# Side-chain replacements at the interface of a nanobody with a PAS domain S-box-containing protein

The target is a PAS domain S-box-containing protein.

Target sequence: MLENLSLSTIAAMLDTLPVDLTYMDEKDRIVWFSGHRIFNRPPEIIGRDVRECHKESSWPAIDTMIADFKSGASDLVEHFTDKSDGRKIRIRYMAVRDASGGYLGMVEMADDITSVRPSEPV

Starting nanobody (numbered sequentially, not by an antibody scheme): EVQLVESGGGLVQPGGSLRLSCAASGFTRFIGFMSWVRQAPGKGLEWVATISSSSDYTDYVDSVKGRFTISRDNAKKSLYLQMNSLRAEDTAVYYCAKMAFDGDEWEIDYRGQGTLVTVSS

Predicted complex (target, then binder):
């Protein structure tokens, strides 16, 4: 029940997750990012196109992903990268939609999987 | 192919002015932060000025504040540096740079060949 949560409590809950979250709106602008950071986000990028945080060599893949999210052809793109400090990072982009399926933007979620173990058989 | 081509450098007396231009080509979109950086003889690269996509944010190294003005014309895919009240210490090769953020720091994604500015009497 969202009516039982203040915005400050929701923000604190999101910041407690061990994941790096960034939200882009339906116009591809960076609007918000959570406090647990794997990738730094300088404050001057708020309101700017998400591509400004990526090298131009990455823009064709971003264009395809966003087009697929906007058309409904996809809701999730996943990839992996290594940071120079040795961490292994899983990055997932997910379409955000309202109750009627209208596109509201996308969220980027990054988590550190360097020490993640497979589940043991039961 | 992405290219940045600087022009407008030359020899000028102290107190003089120059206007540098940078023509961009091969970009699918001319968006993102653009910068001027310079390299004095025998020195490393020094950041000079930065401008955002919409020109609503500009910043300068302290040594050029009030003397240099960065601007851009997105319709012409061009970046400019107006340099006034030039000093001998402004002598350098000036590079146009397209900036990107790699998730940890701002870095140069593309840089031109540079244009030489010599300030000498």
């Amino acid at each position: 029940m969202l009516e039982n949560l203040s915005l400050s409590t929701i923000a604190a809950m999101l910041d407690t997750l061990p994941v790096d979250l960034t939200y882009m709106d339906e116009k591809d602008r960076i609007v918000w990012f959570s406090g647990h950071r794997i990738f730094n986000r300088p404050p001057e990028i708020i309101g700017r196109d998400v591509r400004e945080c990526h090298k131009e060599s990455s823009w064709p893949a971003i264009d395809t992903m966003i087009a697929d999210f906007k058309s409904g052809a996809s809701d999730l793109v996943e990839h992996f990268t290594d940071k120079s400090d040795g961490r292994k990072i899983r990055i997932r982009y997910m379409a955000v939609r309202d109750a009627s399926g209208g596109y509201l933007g996308m969220v980027e979620m990054a988590d550190d999987i360097t020490s993640v173990r497979p589940s043991e058989p039961v | 192919e992405v290219q940045l081509v600087e022009s407008g450098g030359g020899l000028v007396q102290p107190g003089g002015s120059l206007r540098l231009s940078c023509a961009a080509s091969g970009f699918t979109r001319f968006i993102g932060f653009m910068s001027w950086v310079r390299q004095a003889p025998g020195k490393g690269l020094e950041w000079v000025a930065t401008i955002s996509s919409s020109s609503d944010y500009t910043d300068y190294v302290d040594s050029v504040k009030g003397r240099f003005t960065i601007s851009r014309d997105n319709a012409k895919k061009s970046l400019y540096l107006q340099m006034n009240s030039l000093r001998a210490e402004d002598t350098a090769v000036y590079y146009c740079a397209k900036m990107a953020f790699d998730g940890d720091e701002w870095e140069i994604d593309y840089r031109g060949q540079g244009t030489l500015v010599t300030v000498s009497s």

All structures and binding outcomes described here are computational predictions rather than measurements.

## The CDR3 loop

Predicted affinity following the replacement of binder Phe101 to Leu turns out higher than in the starting design. The phenyl ring lies against target Asn40 and Pro42, whereas the leucine keeps Pro42 and exchanges Asn40 for target Cys53. Nearby, the backbone of binder Gly103 gains a hydrogen bond to target Arg41. A smaller, branched side chain probably fits better between the proline and the cysteine, letting the loop settle against the target. This mutant becomes the running best.

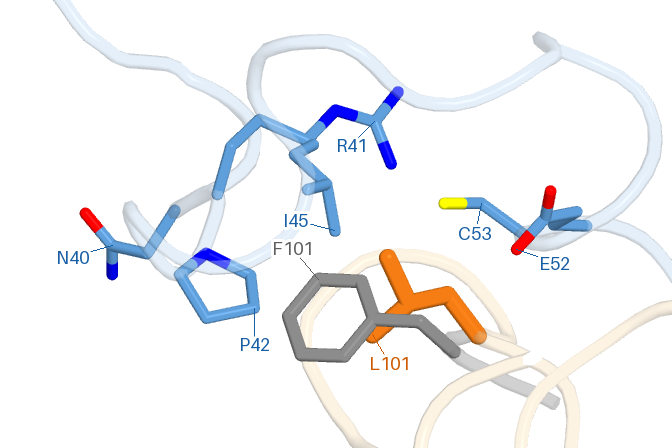
Binder Phe101 to Leu, with the old side chain in gray, the new one in orange, and target residues including Asn40, Pro42 and Cys53 in blue. Dashes in these pictures mark polar contacts in a single prediction; the description keeps to bonds found in a majority of the models.

What the Asp102 to Gly mutant does to predicted binding, relative to the running best, is improve it. The aspartate rests against target Lys55, while the glycine makes no lasting contact with the target. Further along the loop, binder Trp106 gains a hydrogen bond to target Glu44. The benefit therefore seems indirect: glycine allows backbone angles that other residues disfavor, which may help its neighbors find better positions. Gly102 is carried forward with Leu101.

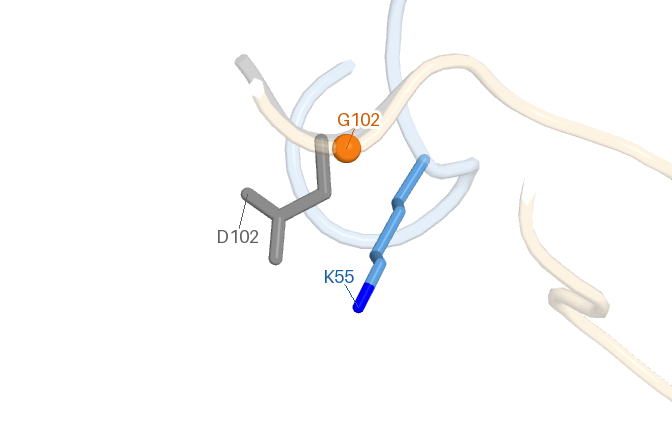
Binder Asp102 to Gly, beside target Lys55.

## CDR1 and CDR2

In terms of predicted binding, the Ile31 to Arg mutant is essentially unchanged. This CDR1 isoleucine touches target Glu52 and Trp59. The arginine keeps the tryptophan contact but brings its positive charge close to target Arg51, and the salt bridge between binder Glu107 and target Lys55 disappears. The contacts do not show what offsets these apparent costs. The running best keeps Ile31.

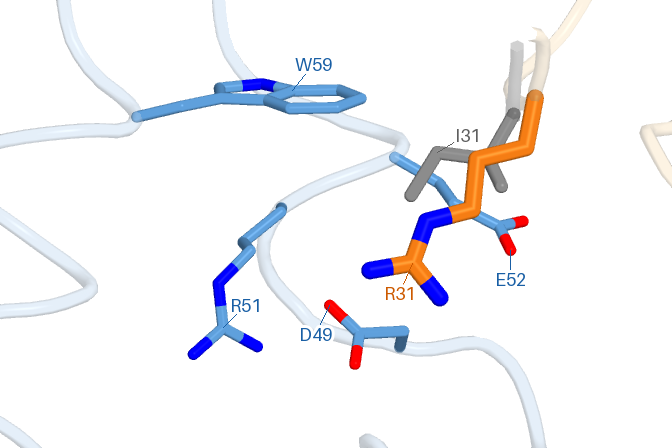
Binder Ile31 to Arg, with target Asp49, Arg51, Glu52 and Trp59.

When binder Phe33 to Tyr is modeled, the complex is strongly destabilized. The phenylalanine, in CDR1, lies against target Glu44 and Arg48, but the mutant cannot be placed reliably on the target, so its contacts are unknown. Tyrosine adds only a hydroxyl group, which suggests that the ring's tip has little room, or no suitable partner for a polar atom. Phe33 stays.

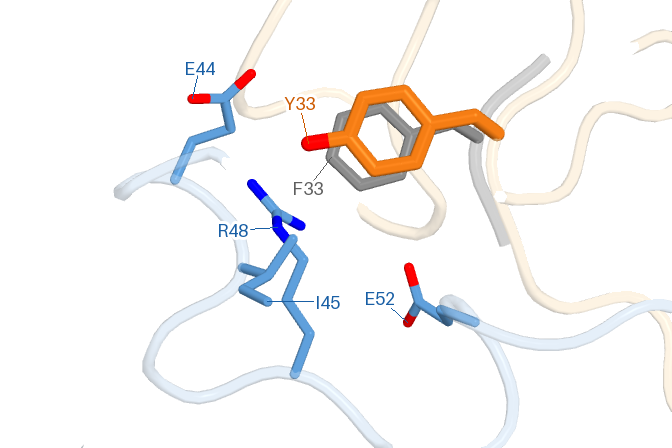
Binder Phe33 to Tyr, with target Glu44, Ile45, Arg48 and Glu52.

For binder Tyr57 to Phe, the computed result is practically unaltered binding. Both versions of this CDR2 residue rest against target Glu44. The ring evidently supplies the contact and the hydroxyl adds little, so the same chemical difference that matters greatly at binder position 33 hardly registers here. The replacement is not adopted.

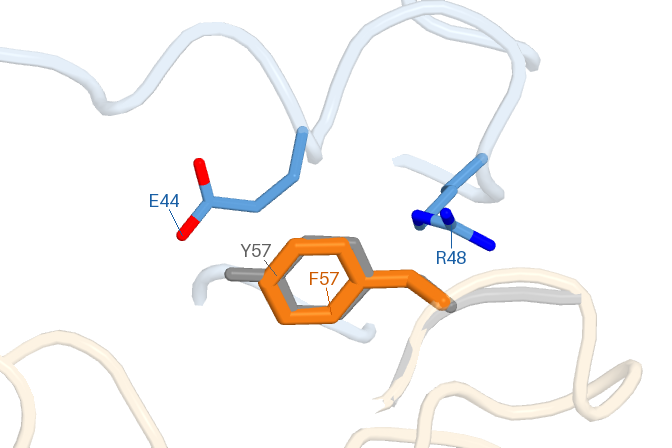
Binder Tyr57 to Phe, with target Glu44 and Arg48.

Looking at binder Asp56 to Glu, the predicted effect on binding is unfavorable. The CDR2 aspartate forms a salt bridge with target Arg48, and the glutamate keeps that bridge while also lying against the arginine, so no lost contact explains the decline. The longer side chain may pay more in flexibility or strain to reach the same partner. Asp56 is retained.

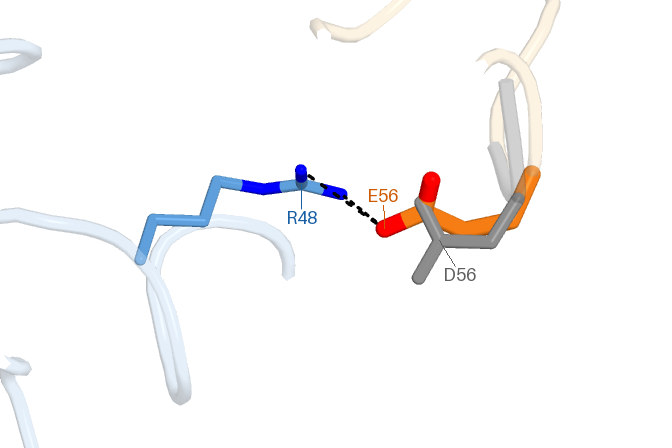
Binder Asp56 to Glu, beside target Arg48.

Predicted affinity following the paired CDR1 replacements Ile31 to Arg and Gly32 to Ile turns out higher. Binder Ile31 touches target Glu52 and Trp59, while Gly32 only grazes that glutamate. In the mutant, Ile32 takes over the tryptophan contact and Arg31 forms a salt bridge with target Glu52. Binder Arg29 gains contact with target Arg51, binder Trp106 reaches target Cys53, and binder Lys98 hydrogen-bonds to the backbone of target His54. The bridge from binder Glu107 to target Lys55 is again lost.

Because Arg31 alone is neutral in the same background, the gain depends on Ile32, either by itself or in cooperation with the arginine. Plausibly, a hydrophobic neighbor covering the tryptophan leaves the arginine free to turn toward an opposite charge. Both replacements enter the running best.

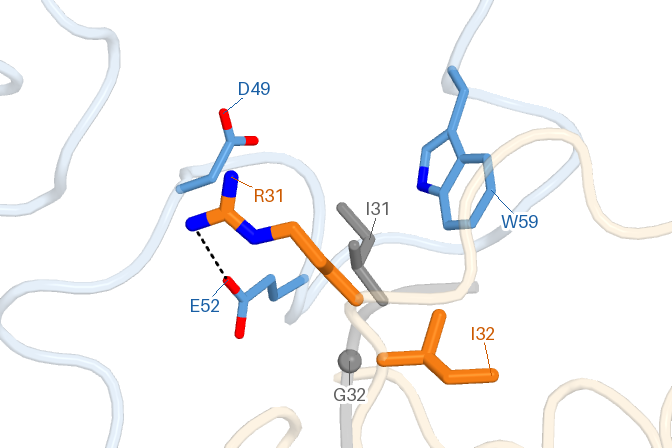
Binder Ile31 to Arg and Gly32 to Ile, with target Asp49, Glu52 and Trp59.

## Contacts across the three loops

What the combination of binder Arg29 to Tyr and Lys98 to Arg does to predicted binding is reduce it sharply. In the running best, Arg29 in CDR1 lies along target Arg51 and Trp59 despite the charge it shares with the former, and Lys98 at the base of CDR3 bonds to the backbone of target His54. The mutant has no dependable bound arrangement. A rigid ring may suit the first site poorly, or a bulky guanidinium group the second, but the effects cannot be separated. Neither replacement is kept.

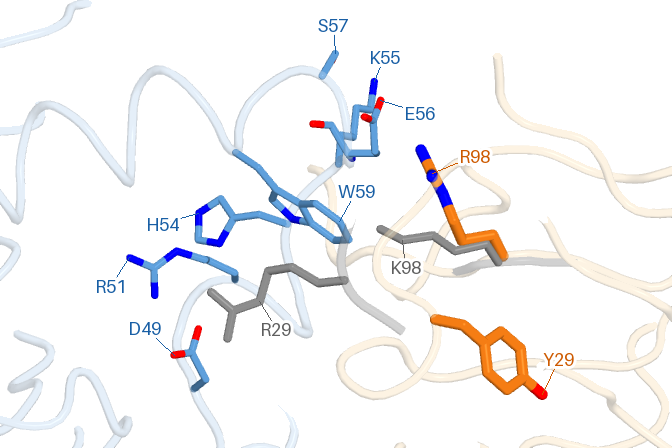
Binder Arg29 to Tyr and Lys98 to Arg, laid onto the pose of the running best, with target residues including Arg51, His54 and Trp59.

In terms of predicted binding, the Trp106 to Tyr mutant is severely impaired. This CDR3 tryptophan covers target Pro42, Ile45 and Cys53 and hydrogen-bonds to target Glu44. With tyrosine, the nanobody's position on the target is uncertain. The smaller ring probably cannot span the nonpolar patch and reach the glutamate at once, as the indole does. Trp106 remains.

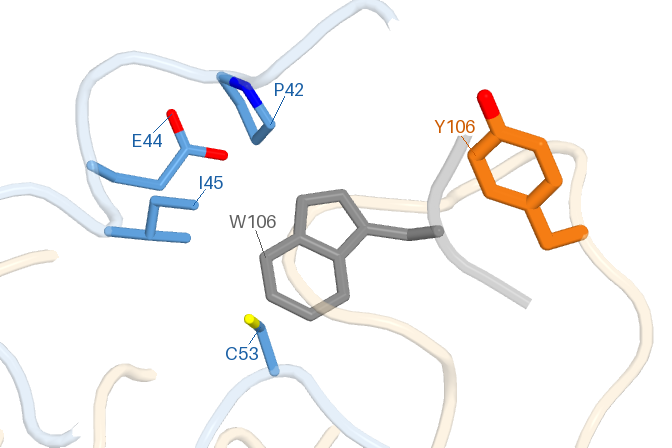
Binder Trp106 to Tyr, laid onto the pose of the running best, with target Pro42, Glu44, Ile45 and Cys53.

When binder Ser54 to Asp and Thr58 to Ile are modeled together, the complex is stabilized. The contacts of these CDR2 residues do not explain why. Ser54 only brushes target Arg48, Asp54 has no persistent partner, and position 58 makes no stable contact in either form. Longer-range attraction between the aspartate and target Arg48 is one possibility, and a change in the loop's preferred shape is another. Both replacements are carried forward, with neither singled out as the cause.

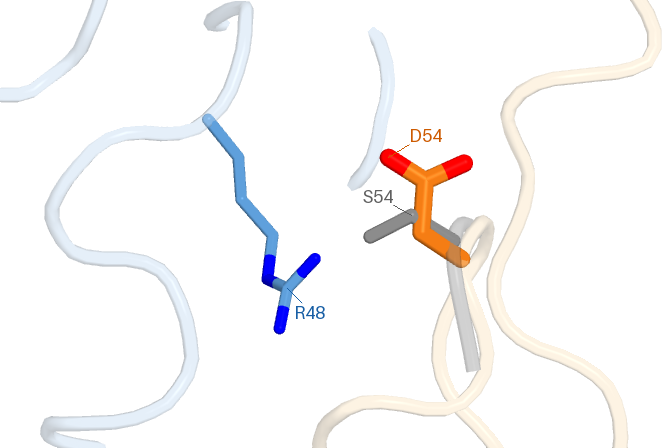
Binder Ser54 to Asp, with target Arg48.

For binder Ile32 to Gly combined with Leu101 to Tyr, the computed result is much weaker binding. Position 32 gives up target Trp59 and merely skims target Glu52. Binder Leu101 sits against target Pro42, Ile45 and Cys53, with a main-chain hydrogen bond to the cysteine. The tyrosine still touches the proline and cysteine, but loses that bond and the isoleucine contact, and instead engages target Asn40 and its backbone.

Elsewhere, binder Arg29 and Arg31 lose their packing against target Arg51 and Glu52, respectively, and binder Lys98 trades target His54 for a salt bridge with target Glu56. Binder Glu107 regains its bridge to target Lys55, and binder Gly103 its backbone bond to target Asn40. These polar gains apparently do not make up for the disturbed packing, although neither replacement can be blamed alone. The running best is unchanged.

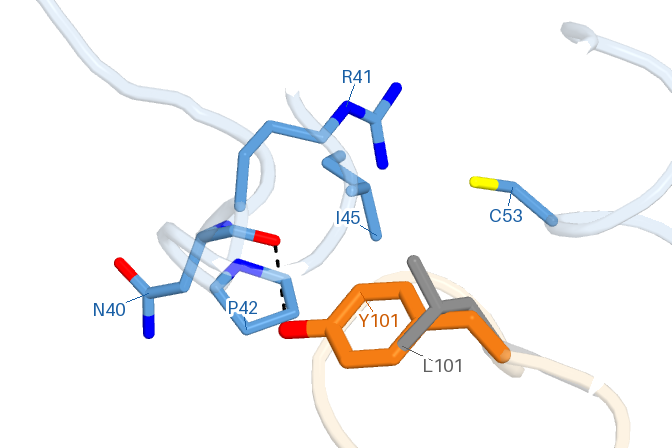
Binder Leu101 to Tyr, with target Asn40, Arg41, Pro42, Ile45 and Cys53.

Looking at binder Arg29 to Trp together with Ser52 to Gly, the predicted effect on binding is strongly unfavorable. The replacements remove the arginine that lies against target Arg51 and Trp59, and the CDR2 serine that hydrogen-bonds to target Arg48. No trustworthy model of the mutant complex emerges. Both mutants with an aromatic residue at binder position 29 fare badly, but each carries a second change, and here the missing serine hydroxyl could equally be responsible. Arg29 and Ser52 stay in the binder.

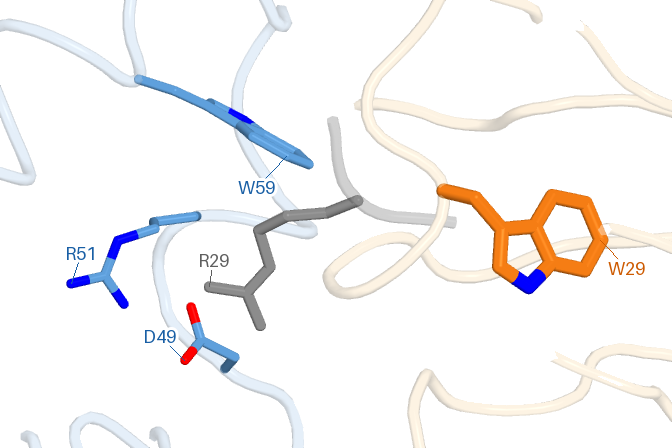
Binder Arg29 to Trp, with target Asp49, Arg51 and Trp59.

Predicted affinity following binder Lys98 to Asp and Leu101 to Tyr turns out far lower. The original residues bond to adjacent parts of the target backbone, at His54 and Cys53, and the leucine also covers the nonpolar patch. The mutant's placement is too uncertain for new contacts to be assigned. Aspartate is shorter than lysine and cannot donate the same hydrogen bond, while tyrosine may be too large for the leucine's site. The latter would agree with the advantage of leucine over phenylalanine, but Tyr101 is never examined alone. Both replacements are discarded.

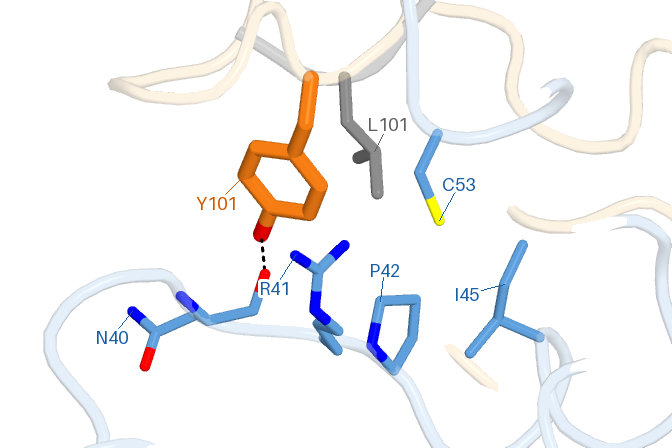
Binder Leu101 to Tyr, among target residues including Pro42, Ile45 and Cys53.

## The CDR3 tip and the CDR2 flank

What the pairing of binder Tyr57 to Lys and Asp104 to Ser does to predicted binding is reduce it. The ring resting on target Glu44 gives way to a lysine that has only glancing contact with target Glu44 and Arg48. In CDR3, the serine preserves the aspartate's contact with target Asn40 and its hydrogen bond to that residue's backbone, but not its salt bridge with target Lys83. Binder Leu101 also loses target Ile45, and the backbone of binder Gly102 loses its bond to target Arg41. Removal of the ring, the negative charge or both could account for the result, and the mutant is set aside.

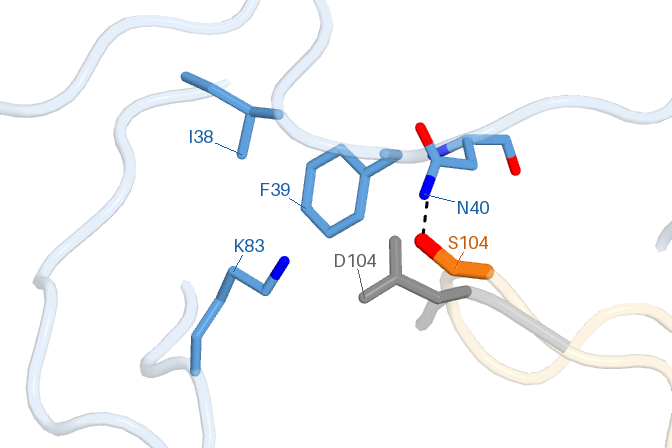
Binder Asp104 to Ser, with target Ile38, Phe39, Asn40 and Lys83.

In terms of predicted binding, the Asp104 to His mutant is impaired. Where the aspartate bonds to target Asn40 and Lys83, the histidine scarcely reaches either, and binder Gly103 loses its backbone hydrogen bond to target Arg41. This single replacement shows that the position matters in its own right, probably because a larger, mostly neutral ring cannot stand in for a compact carboxylate beside a lysine. Asp104 is kept.

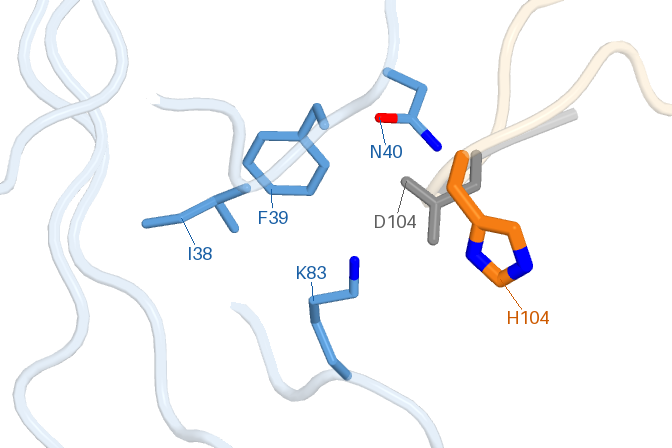
Binder Asp104 to His, with target Ile38, Phe39, Asn40 and Lys83.

When binder Asp104 to Leu is modeled, the complex is greatly destabilized. The leucine bonds to target Asn40 only through its own backbone and offers nothing to target Lys83. Binder Gly103 gains a main-chain bond to target Asn40, but both it and binder Gly102 lose their bonds to target Arg41. A nonpolar side chain at this polar site seems to cost both the salt bridge and the alignment of the adjoining glycines. The running best again keeps Asp104.

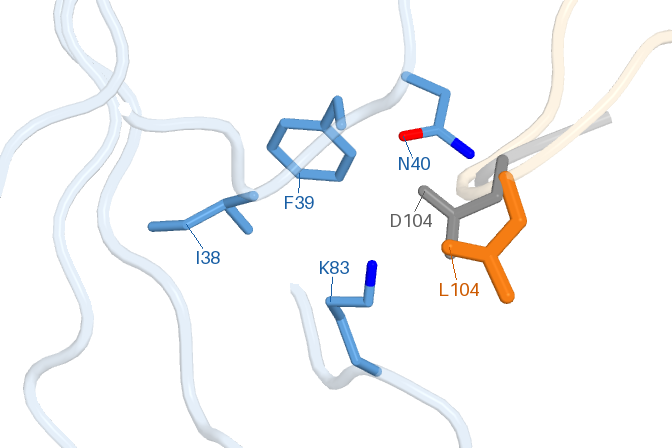
Binder Asp104 to Leu, with target Ile38, Phe39, Asn40 and Lys83.

## The interface as a whole

The best design overall carries Ile31 to Arg, Gly32 to Ile, Ser54 to Asp, Thr58 to Ile, Phe101 to Leu and Asp102 to Gly. It is predicted to bind far better than the starting nanobody, and its interface is modeled with confidence.

Final sequence: EVQLVESGGGLVQPGGSLRLSCAASGFTRFRIFMSWVRQAPGKGLEWVATISSDSDYIDYVDSVKGRFTISRDNAKKSLYLQMNSLRAEDTAVYYCAKMALGGDEWEIDYRGQGTLVTVSS

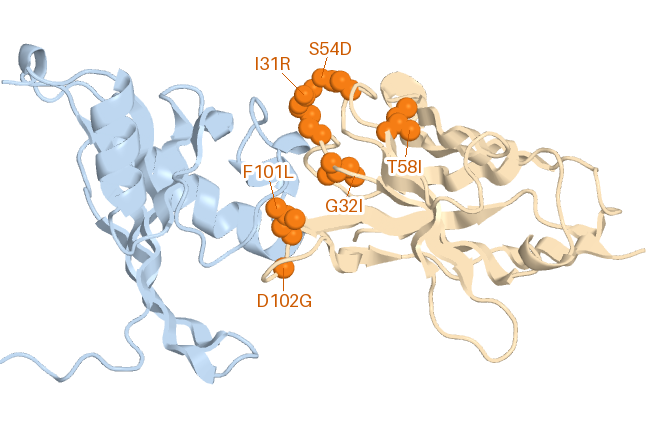
The whole final complex, with the target in pale blue, the binder in pale orange, and side chains that differ from the start as orange spheres.

The predictions favor a binder whose CDR3 covers the target's nonpolar patch of Pro42, Ile45 and Cys53 with a leucine at position 101 and a tryptophan at 106. Between them, they favor glycines at 102 and 103, whose backbones bond to target Arg41, and an aspartate at 104 that engages target Asn40 and Lys83. In CDR1, the preferred arrangement has a hydrophobic Ile32 on target Trp59, Arg31 paired with target Glu52, and a phenylalanine at 33. In CDR2, a short acidic side chain at 56 suits target Arg48, and either tyrosine or phenylalanine serves at 57. Binder Arg29, Ser52 and Lys98, and the Asp54 and Ile58 pair, are reasonable to keep, although the evidence for them comes only from double replacements.

The predictions disfavor a hydroxyl on the ring at binder position 33, a longer acid at 56, a smaller ring at 106, loss of the carboxylate at 104 and, less certainly, aromatic residues at 29 or a tyrosine at 101. Across this highly charged surface, they favor side chains of closely matched size and shape, and added salt bridges do not appear to compensate when that fit is lost.